User: The target is a DUF1449 family protein from Vibrio.

Target sequence: SFYSSSFLNQHLSSVFLMVSELVSIPVNFYLSLYISAKLLSPLAPLFDKSKAFAKVDFIGMKAKVHSSEVNSQRGEIIVHHNGSEFLLDARILESDAPIEYGNDVVIVSLNKQKKYYIINQ

Starting nanobody, numbered sequentially along the chain: QVQLQESGGGLVQAGGSLRLSCAVSGSGFRIAYADWYRQAPGKQRELVASLYRNGDTDYADSVKGRFTITRDNAKNTVYLQMNSLKPEDTAVYYCHALVSLRSSTERLDPYWGQGTQVTVSS

This is the structural model for those sequences.
């Protein structure tokens, strides 16, 4: 009975270890996904830059070119609205000529993916 | 199909007045920004007046104090009131507008009118 009990304990221990390793794989995978999701949660405000762009609707408003120029690849504009100044990233269409510093422009649309405004003169 | 319909041009004596109108067709659209350009024979097209969505306006120096741009949102129409007209105001006047769907202001699309002749005789 002692040898029977010891053999059974040793065999059950081996099965327990094998089952625990098989179970631990999906548990660790699930915990890793859960922890990754929790780590990404602090980054959610960074992805909410689209909320900042949508907080004030600038479409159709007057703006002034603030950088040395606005072209299809870079540029900045300033909008005055309700007593505040807003510095916005702006671009023109590839087919349009660059717009120089100080010129008045109108804001036409928002590219939410790249987080800049399209302007026209 | 969006179209801008201009009206109000014609012949007028110096010192007279005209009011140009620019209306967007269709009830599903609205004008968010509009301006008027003019082009005299042999000259480059020039900006005359602008009206932004928030009501801001800009005018060319040659027309300040004489011309007024306004909007009637109920009629979806932009007006250019031209007073104290001079022979040098003679030109074809073009309405240019950025138009959106009434349900959305995410994107404005540009449209031009066909132009209306204004002739000011001395």

All structures and binding outcomes here come from computation rather than measurement.

Compared with the starting design as parent, does Y52K improve predicted binding?

Expert: No, predicted binding declines sharply. Tyr52, in the binder's CDR2, rests against target Lys62 and Val106, and with lysine there no reliable complex emerges. The swap removes a broad ring and puts a positive charge near Lys62, and either could be costly.

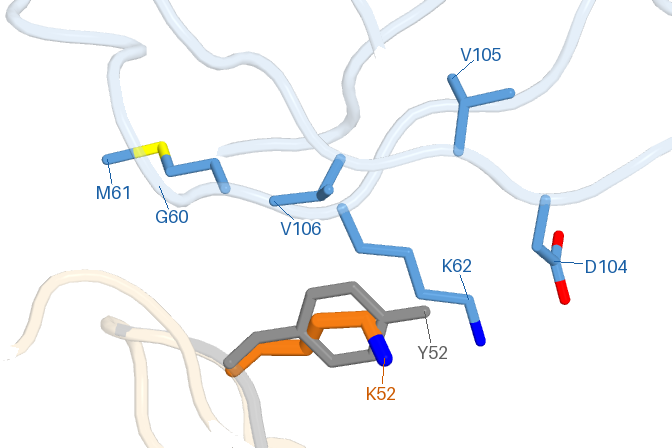
Y52K overlaid on the parent's pose near target Lys62 and Val106, with the old side chain gray, the new one orange and target residues blue. Only one of the repeated predictions is pictured each time, with dashes for its possible hydrogen bonds; only those that persist from model to model count as bonds in the text.

User: Does Y52E leave predicted binding unchanged?

Expert: No, it goes far down, again without a trustworthy pose. Glutamate could in principle pair with target Lys62, yet both charges fare badly. That suggests the ring's packing against Lys62 and Val106 is what matters, so Tyr52 stays.

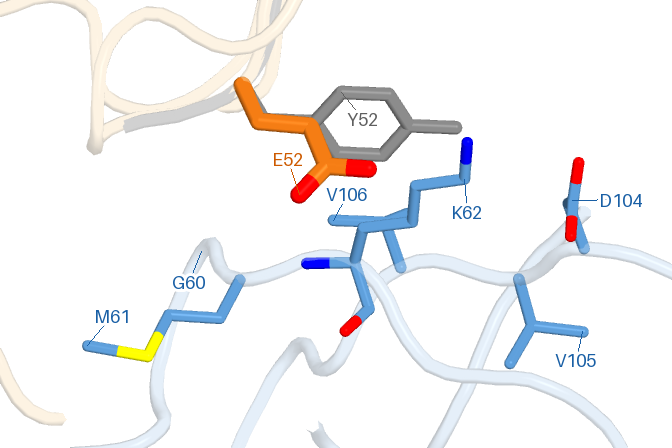
Y52E overlaid on the parent's pose near target Lys62 and Val106.

User: Is the nanobody a worse binder after L108S?

Expert: No, it is predicted to bind better, and this variant becomes the parent. Leu108 in CDR3 lies against target Ile59 and Val108, sharing a backbone hydrogen bond with the latter. Serine gives up the packing but keeps that bond and adds another from its hydroxyl to the same residue's backbone.

Elsewhere, binder Arg30 gains a salt bridge to target Asp57, and binder Ala32 meets target Ile59. Binder Thr105 trades its hydrogen bond to Asp57 for simple contact, and binder Arg107 eases off target Ser109. A small polar side chain may let the loops settle more closely.

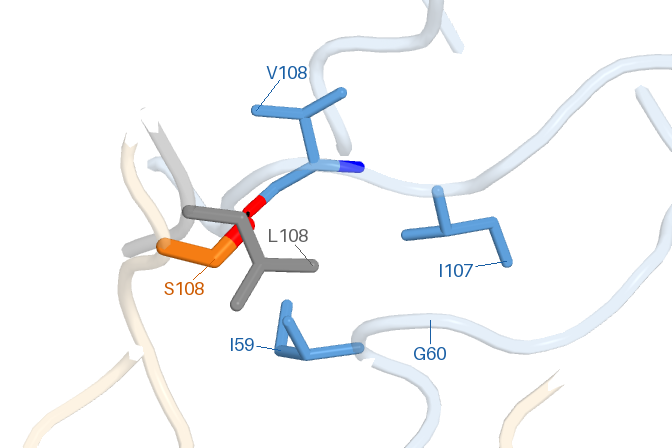
L108S beside target Ile59 and Val108.

User: Is the S108Y variant an improvement over this parent?

Expert: No, it is a large step backward in the prediction. Tyrosine reaches target Ile59 and hydrogen-bonds to target Asp57, but loses both of serine's bonds to target Val108. The backbone bond from binder Glu106 to target Leu110 also goes, as does packing by binder Ala32 and Leu98. The ring probably pries CDR3 off the target strand.

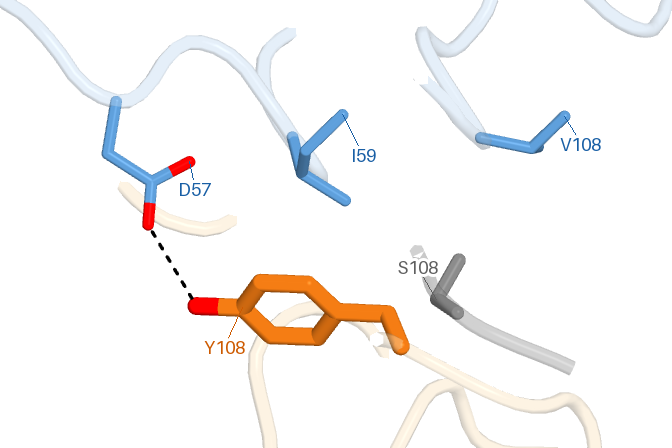
S108Y with target Asp57, Ile59 and Val108.

User: Does E106W improve binding relative to the parent?

Expert: No, predicted binding is on a par, and the swap is not kept. Glu106 in CDR3 forms a salt bridge with target Lys112. Tryptophan loses it, while preserving the backbone bond to target Leu110 and packing against both residues. Either the bridge is dispensable or the large ring compensates.

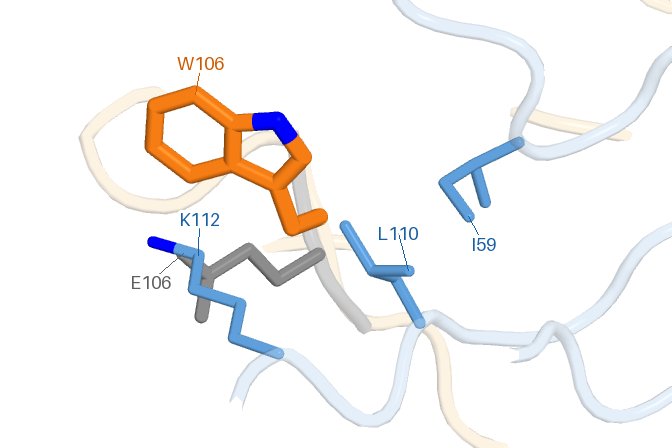
E106W beside target Leu110 and Lys112.

User: Is binding unchanged by Y33K?

Expert: No, computed binding goes up, giving a new parent. Tyr33 in CDR1 touches target Gly60 and Val106, whereas lysine touches only Val106, presumably through its hydrocarbon stem. Binder Glu106 also stops packing against target Leu110. The ring is evidently unnecessary here, but these contacts do not explain the gain.

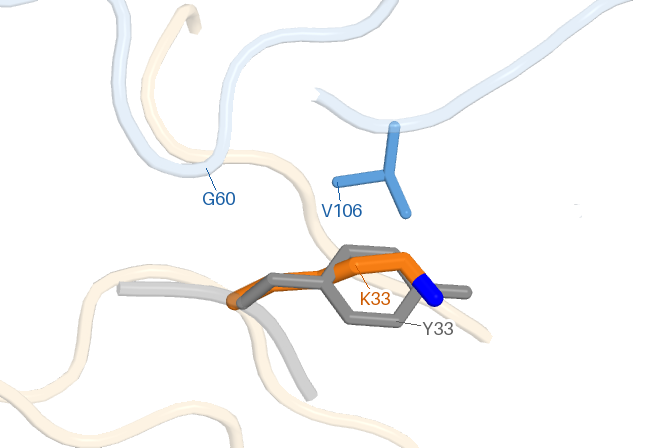
Y33K near target Gly60 and Val106.

User: Does the nanobody bind worse than the parent after S108R?

Expert: Yes, it is expected to bind far worse, and the prediction finds no dependable pose. Serine makes two hydrogen bonds to the backbone of target Val108. Long, charged arginine probably cannot fit into such a close pairing.

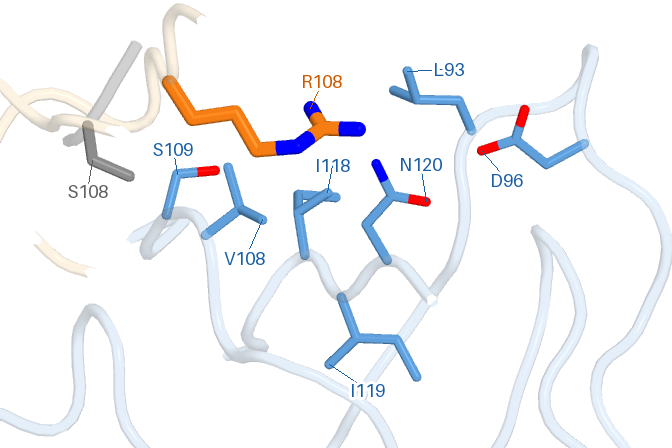
S108R overlaid on the parent's pose near target Val108 and Ser109.

User: Is R107K an improvement over the parent?

Expert: No, it is modelled as on par, so arginine stays. Arg107 in CDR3 only grazes target Val108 and Ser109, while lysine settles against Ser109. Both are flexible and positive, and the added contact brings no clear benefit.

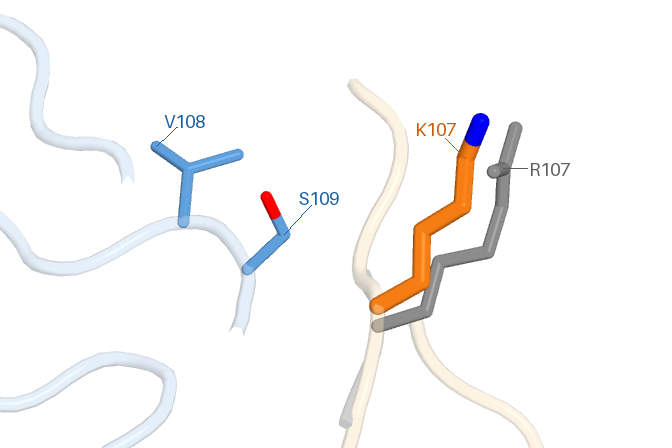
R107K beside target Val108 and Ser109.

User: Compared with the parent, has binding improved in the A32G variant?

Expert: No, predicted binding is about level. Ala32 in CDR1 sets its methyl against target Ile59, whereas glycine merely brushes target Gly60. Meanwhile, binder Arg53 and Asn54 gain hydrogen bonds to the backbone of target Asp57 and Lys62, respectively. The loss and gains may cancel, and alanine is retained.

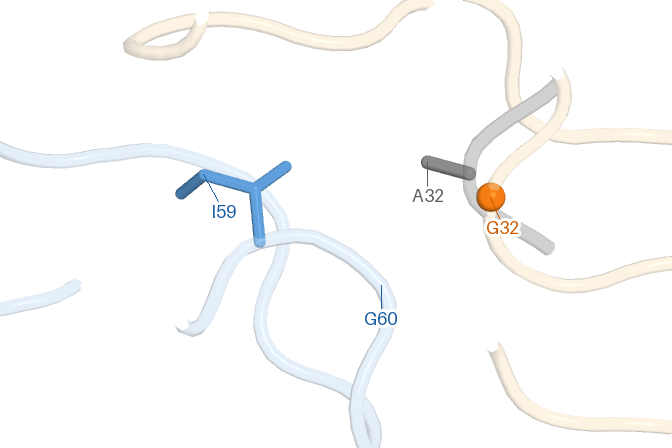
A32G near target Ile59 and Gly60.

User: Does E106D leave binding where it is?

Expert: No, predicted binding rises, and this variant is the next parent. Aspartate keeps glutamate's backbone bond to target Leu110 and its packing and salt bridge with target Lys112, and it restores packing on Leu110. Binder Arg53 gains a hydrogen bond to the backbone of target Asp57, while binder Thr105 loses contact with that residue. Since tryptophan matches glutamate in an earlier parent, the benefit may come from the shorter side chain's fit more than from charge alone.

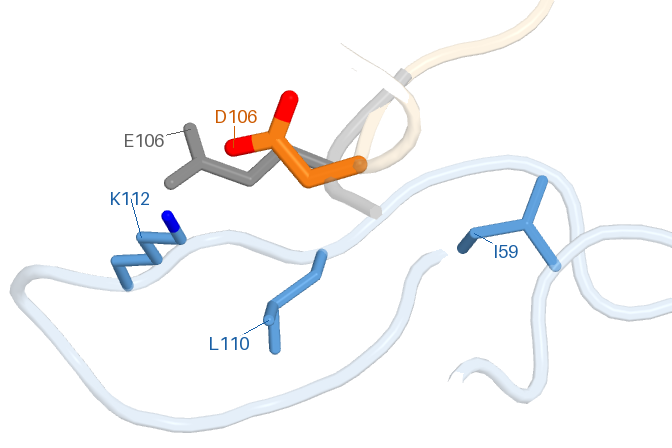
E106D beside target Leu110 and Lys112.

User: Is the nanobody a worse binder with D56R?

Expert: Yes, much worse by prediction, with no convincing bound arrangement. Asp56 in CDR2 lies against target Lys62. Arginine would bring bulk and positive charge next to that lysine, so repulsion or crowding is a plausible cause.

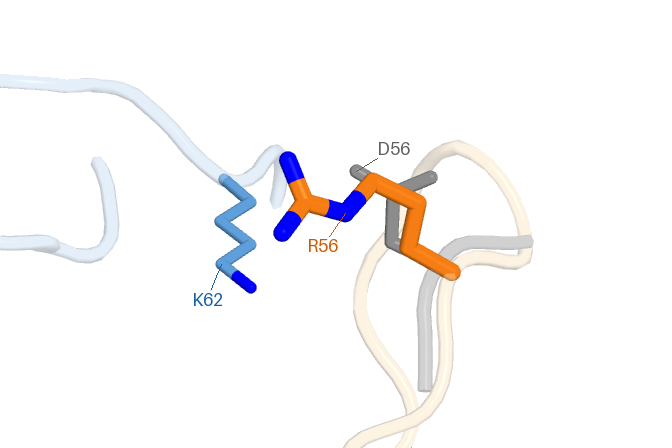
D56R overlaid on the parent's pose beside target Lys62.

User: Is S108L an improvement over the current parent?

Expert: No, it is a big step backward in computed binding. Leucine regains its packing on target Ile59 and Val108 and keeps the backbone bond, but has no hydroxyl for the second bond. Binder Ala32 leaves target Ile59, and binder Asp106 loses its packing on target Leu110 and its bridge to target Lys112. All three larger residues trail serine here, which points to a need for something small that can bond to backbone.

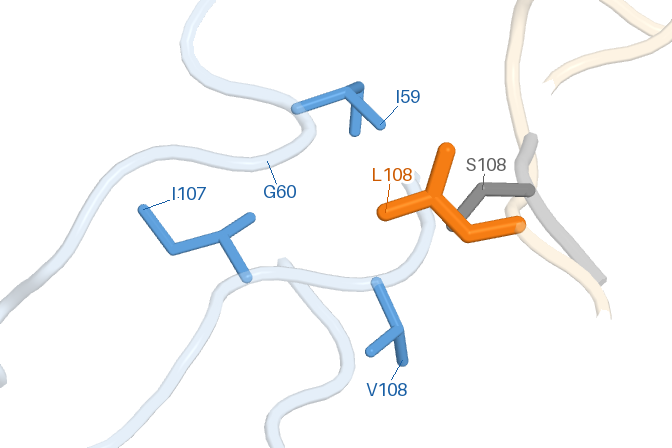
S108L beside target Ile59 and Val108.

User: Does R107Y bind the target better than the parent does?

Expert: No, predicted binding declines steeply. Tyrosine presses against target Val108, which arginine only skims, but three other binder residues lose packing: Ala32 on target Ile59, Leu98 on target Val106 and Asp106 on target Leu110. Given that lysine is tolerated, the rigid ring may shift the binder, or the positive charge may matter.

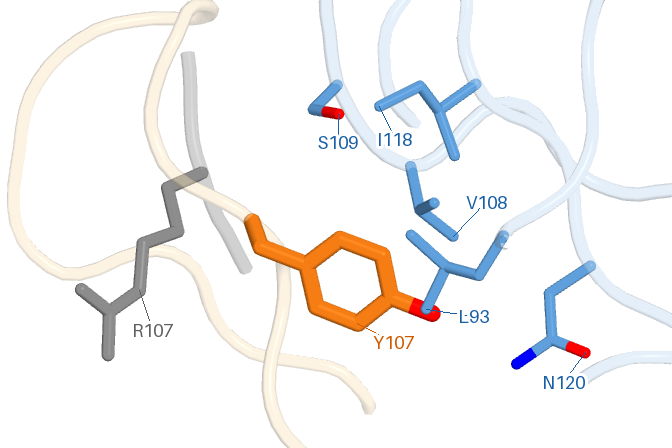
R107Y near target Val108 and Ser109, with the parent overlaid on the variant's pose.

User: Does R30W leave binding unchanged?

Expert: No, modelled binding goes down. Arg30 in CDR1 forms a salt bridge with target Asp57, which tryptophan hardly reaches. Binder Arg53 also loses its bond to the backbone of Asp57, and binder Asp106 its bridge to target Lys112. Aromatic bulk seems a poor substitute for the charge pair.

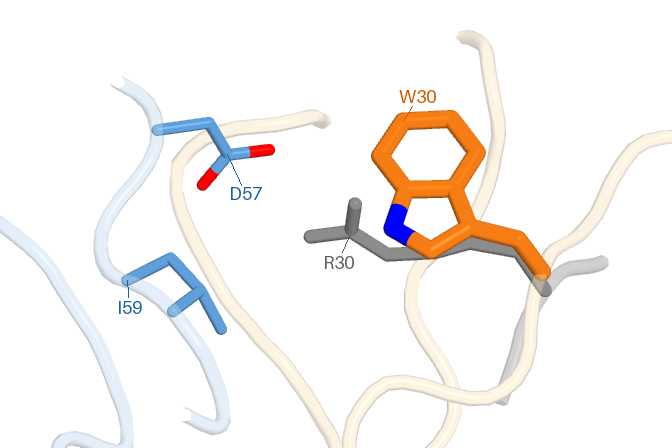
R30W near target Asp57 and Ile59.

User: Does D56Q make it a worse binder than the parent?

Expert: No, it is predicted to bind about the same, and aspartate stays. Glutamine rests against target Lys62 just as aspartate does. A negative charge therefore looks optional here, and the arginine result more likely reflects what arginine adds than what it removes.

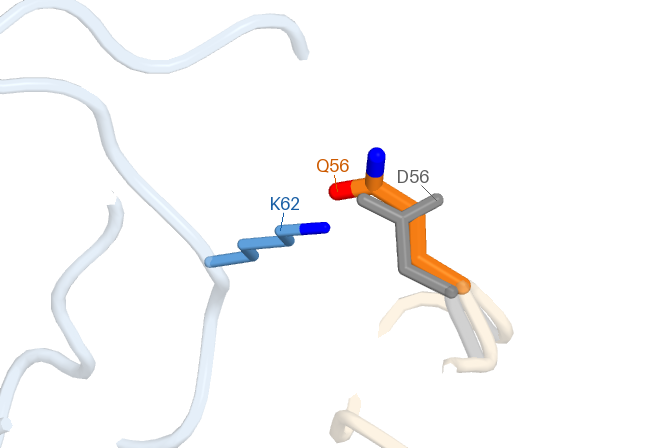
D56Q beside target Lys62.

User: Is the R30E variant an improvement over the parent?

Expert: No, it is a predicted step backward. The salt bridge to target Asp57 gives way to two neighboring negative charges, and binder Arg53 again loses its bond to that residue's backbone. Together with the tryptophan result, this supports a positive side chain at binder position 30.

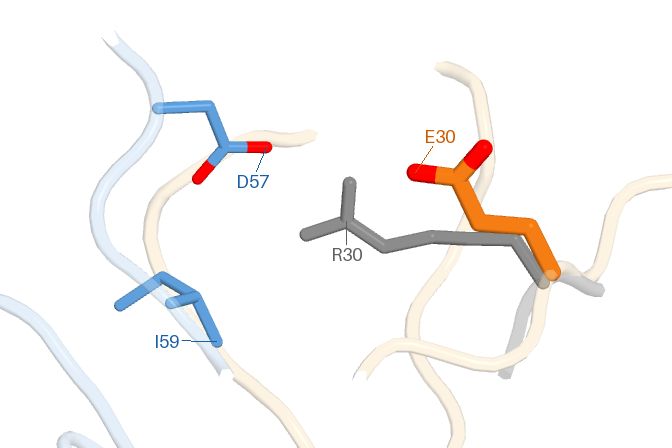
R30E near target Asp57 and Ile59.

User: Which design is best overall, and what does this target want from a binder?

Expert: The best carries Y33K+E106D+L108S. It is predicted to bind far better than the starting design, and its interface is modelled with confidence.

Final sequence: QVQLQESGGGLVQAGGSLRLSCAVSGSGFRIAKADWYRQAPGKQRELVASLYRNGDTDYADSVKGRFTITRDNAKNTVYLQMNSLKPEDTAVYYCHALVSLRSSTDRSDPYWGQGTQVTVSS

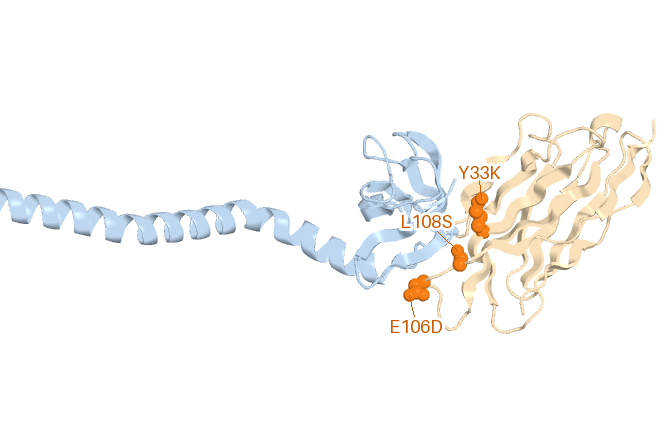
The final complex, with the target pale blue, the binder pale orange and side chains that differ from the start as orange spheres.

The predictions favor a CDR3 that pairs closely with the backbone of target Val108 and Leu110. Small, polar serine suits binder position 108, and aspartate does best at binder position 106, beside target Lys112. Between them, flexible arginine or lysine serves equally well.

They also favor positive charge facing target Asp57, supplied by binder Arg30 and Arg53, and the ring of binder Tyr52 over target Lys62 and Val106. Binder Lys33 and Leu98 share the packing on Val106, and binder Asp58 forms a salt bridge with Lys62, though the roles of Arg53, Asp58 and Leu98 rest on modelled contacts alone. Binder position 32 accepts alanine or glycine, and position 56 aspartate or glutamine.

The binder swaps to avoid, according to the predictions, are bulky residues at 108, tyrosine at 107, either charge in place of Tyr52, arginine at 56 and loss of the positive charge at 30. Extra packing by one side chain appears to be a poor trade when it unseats the contacts around it.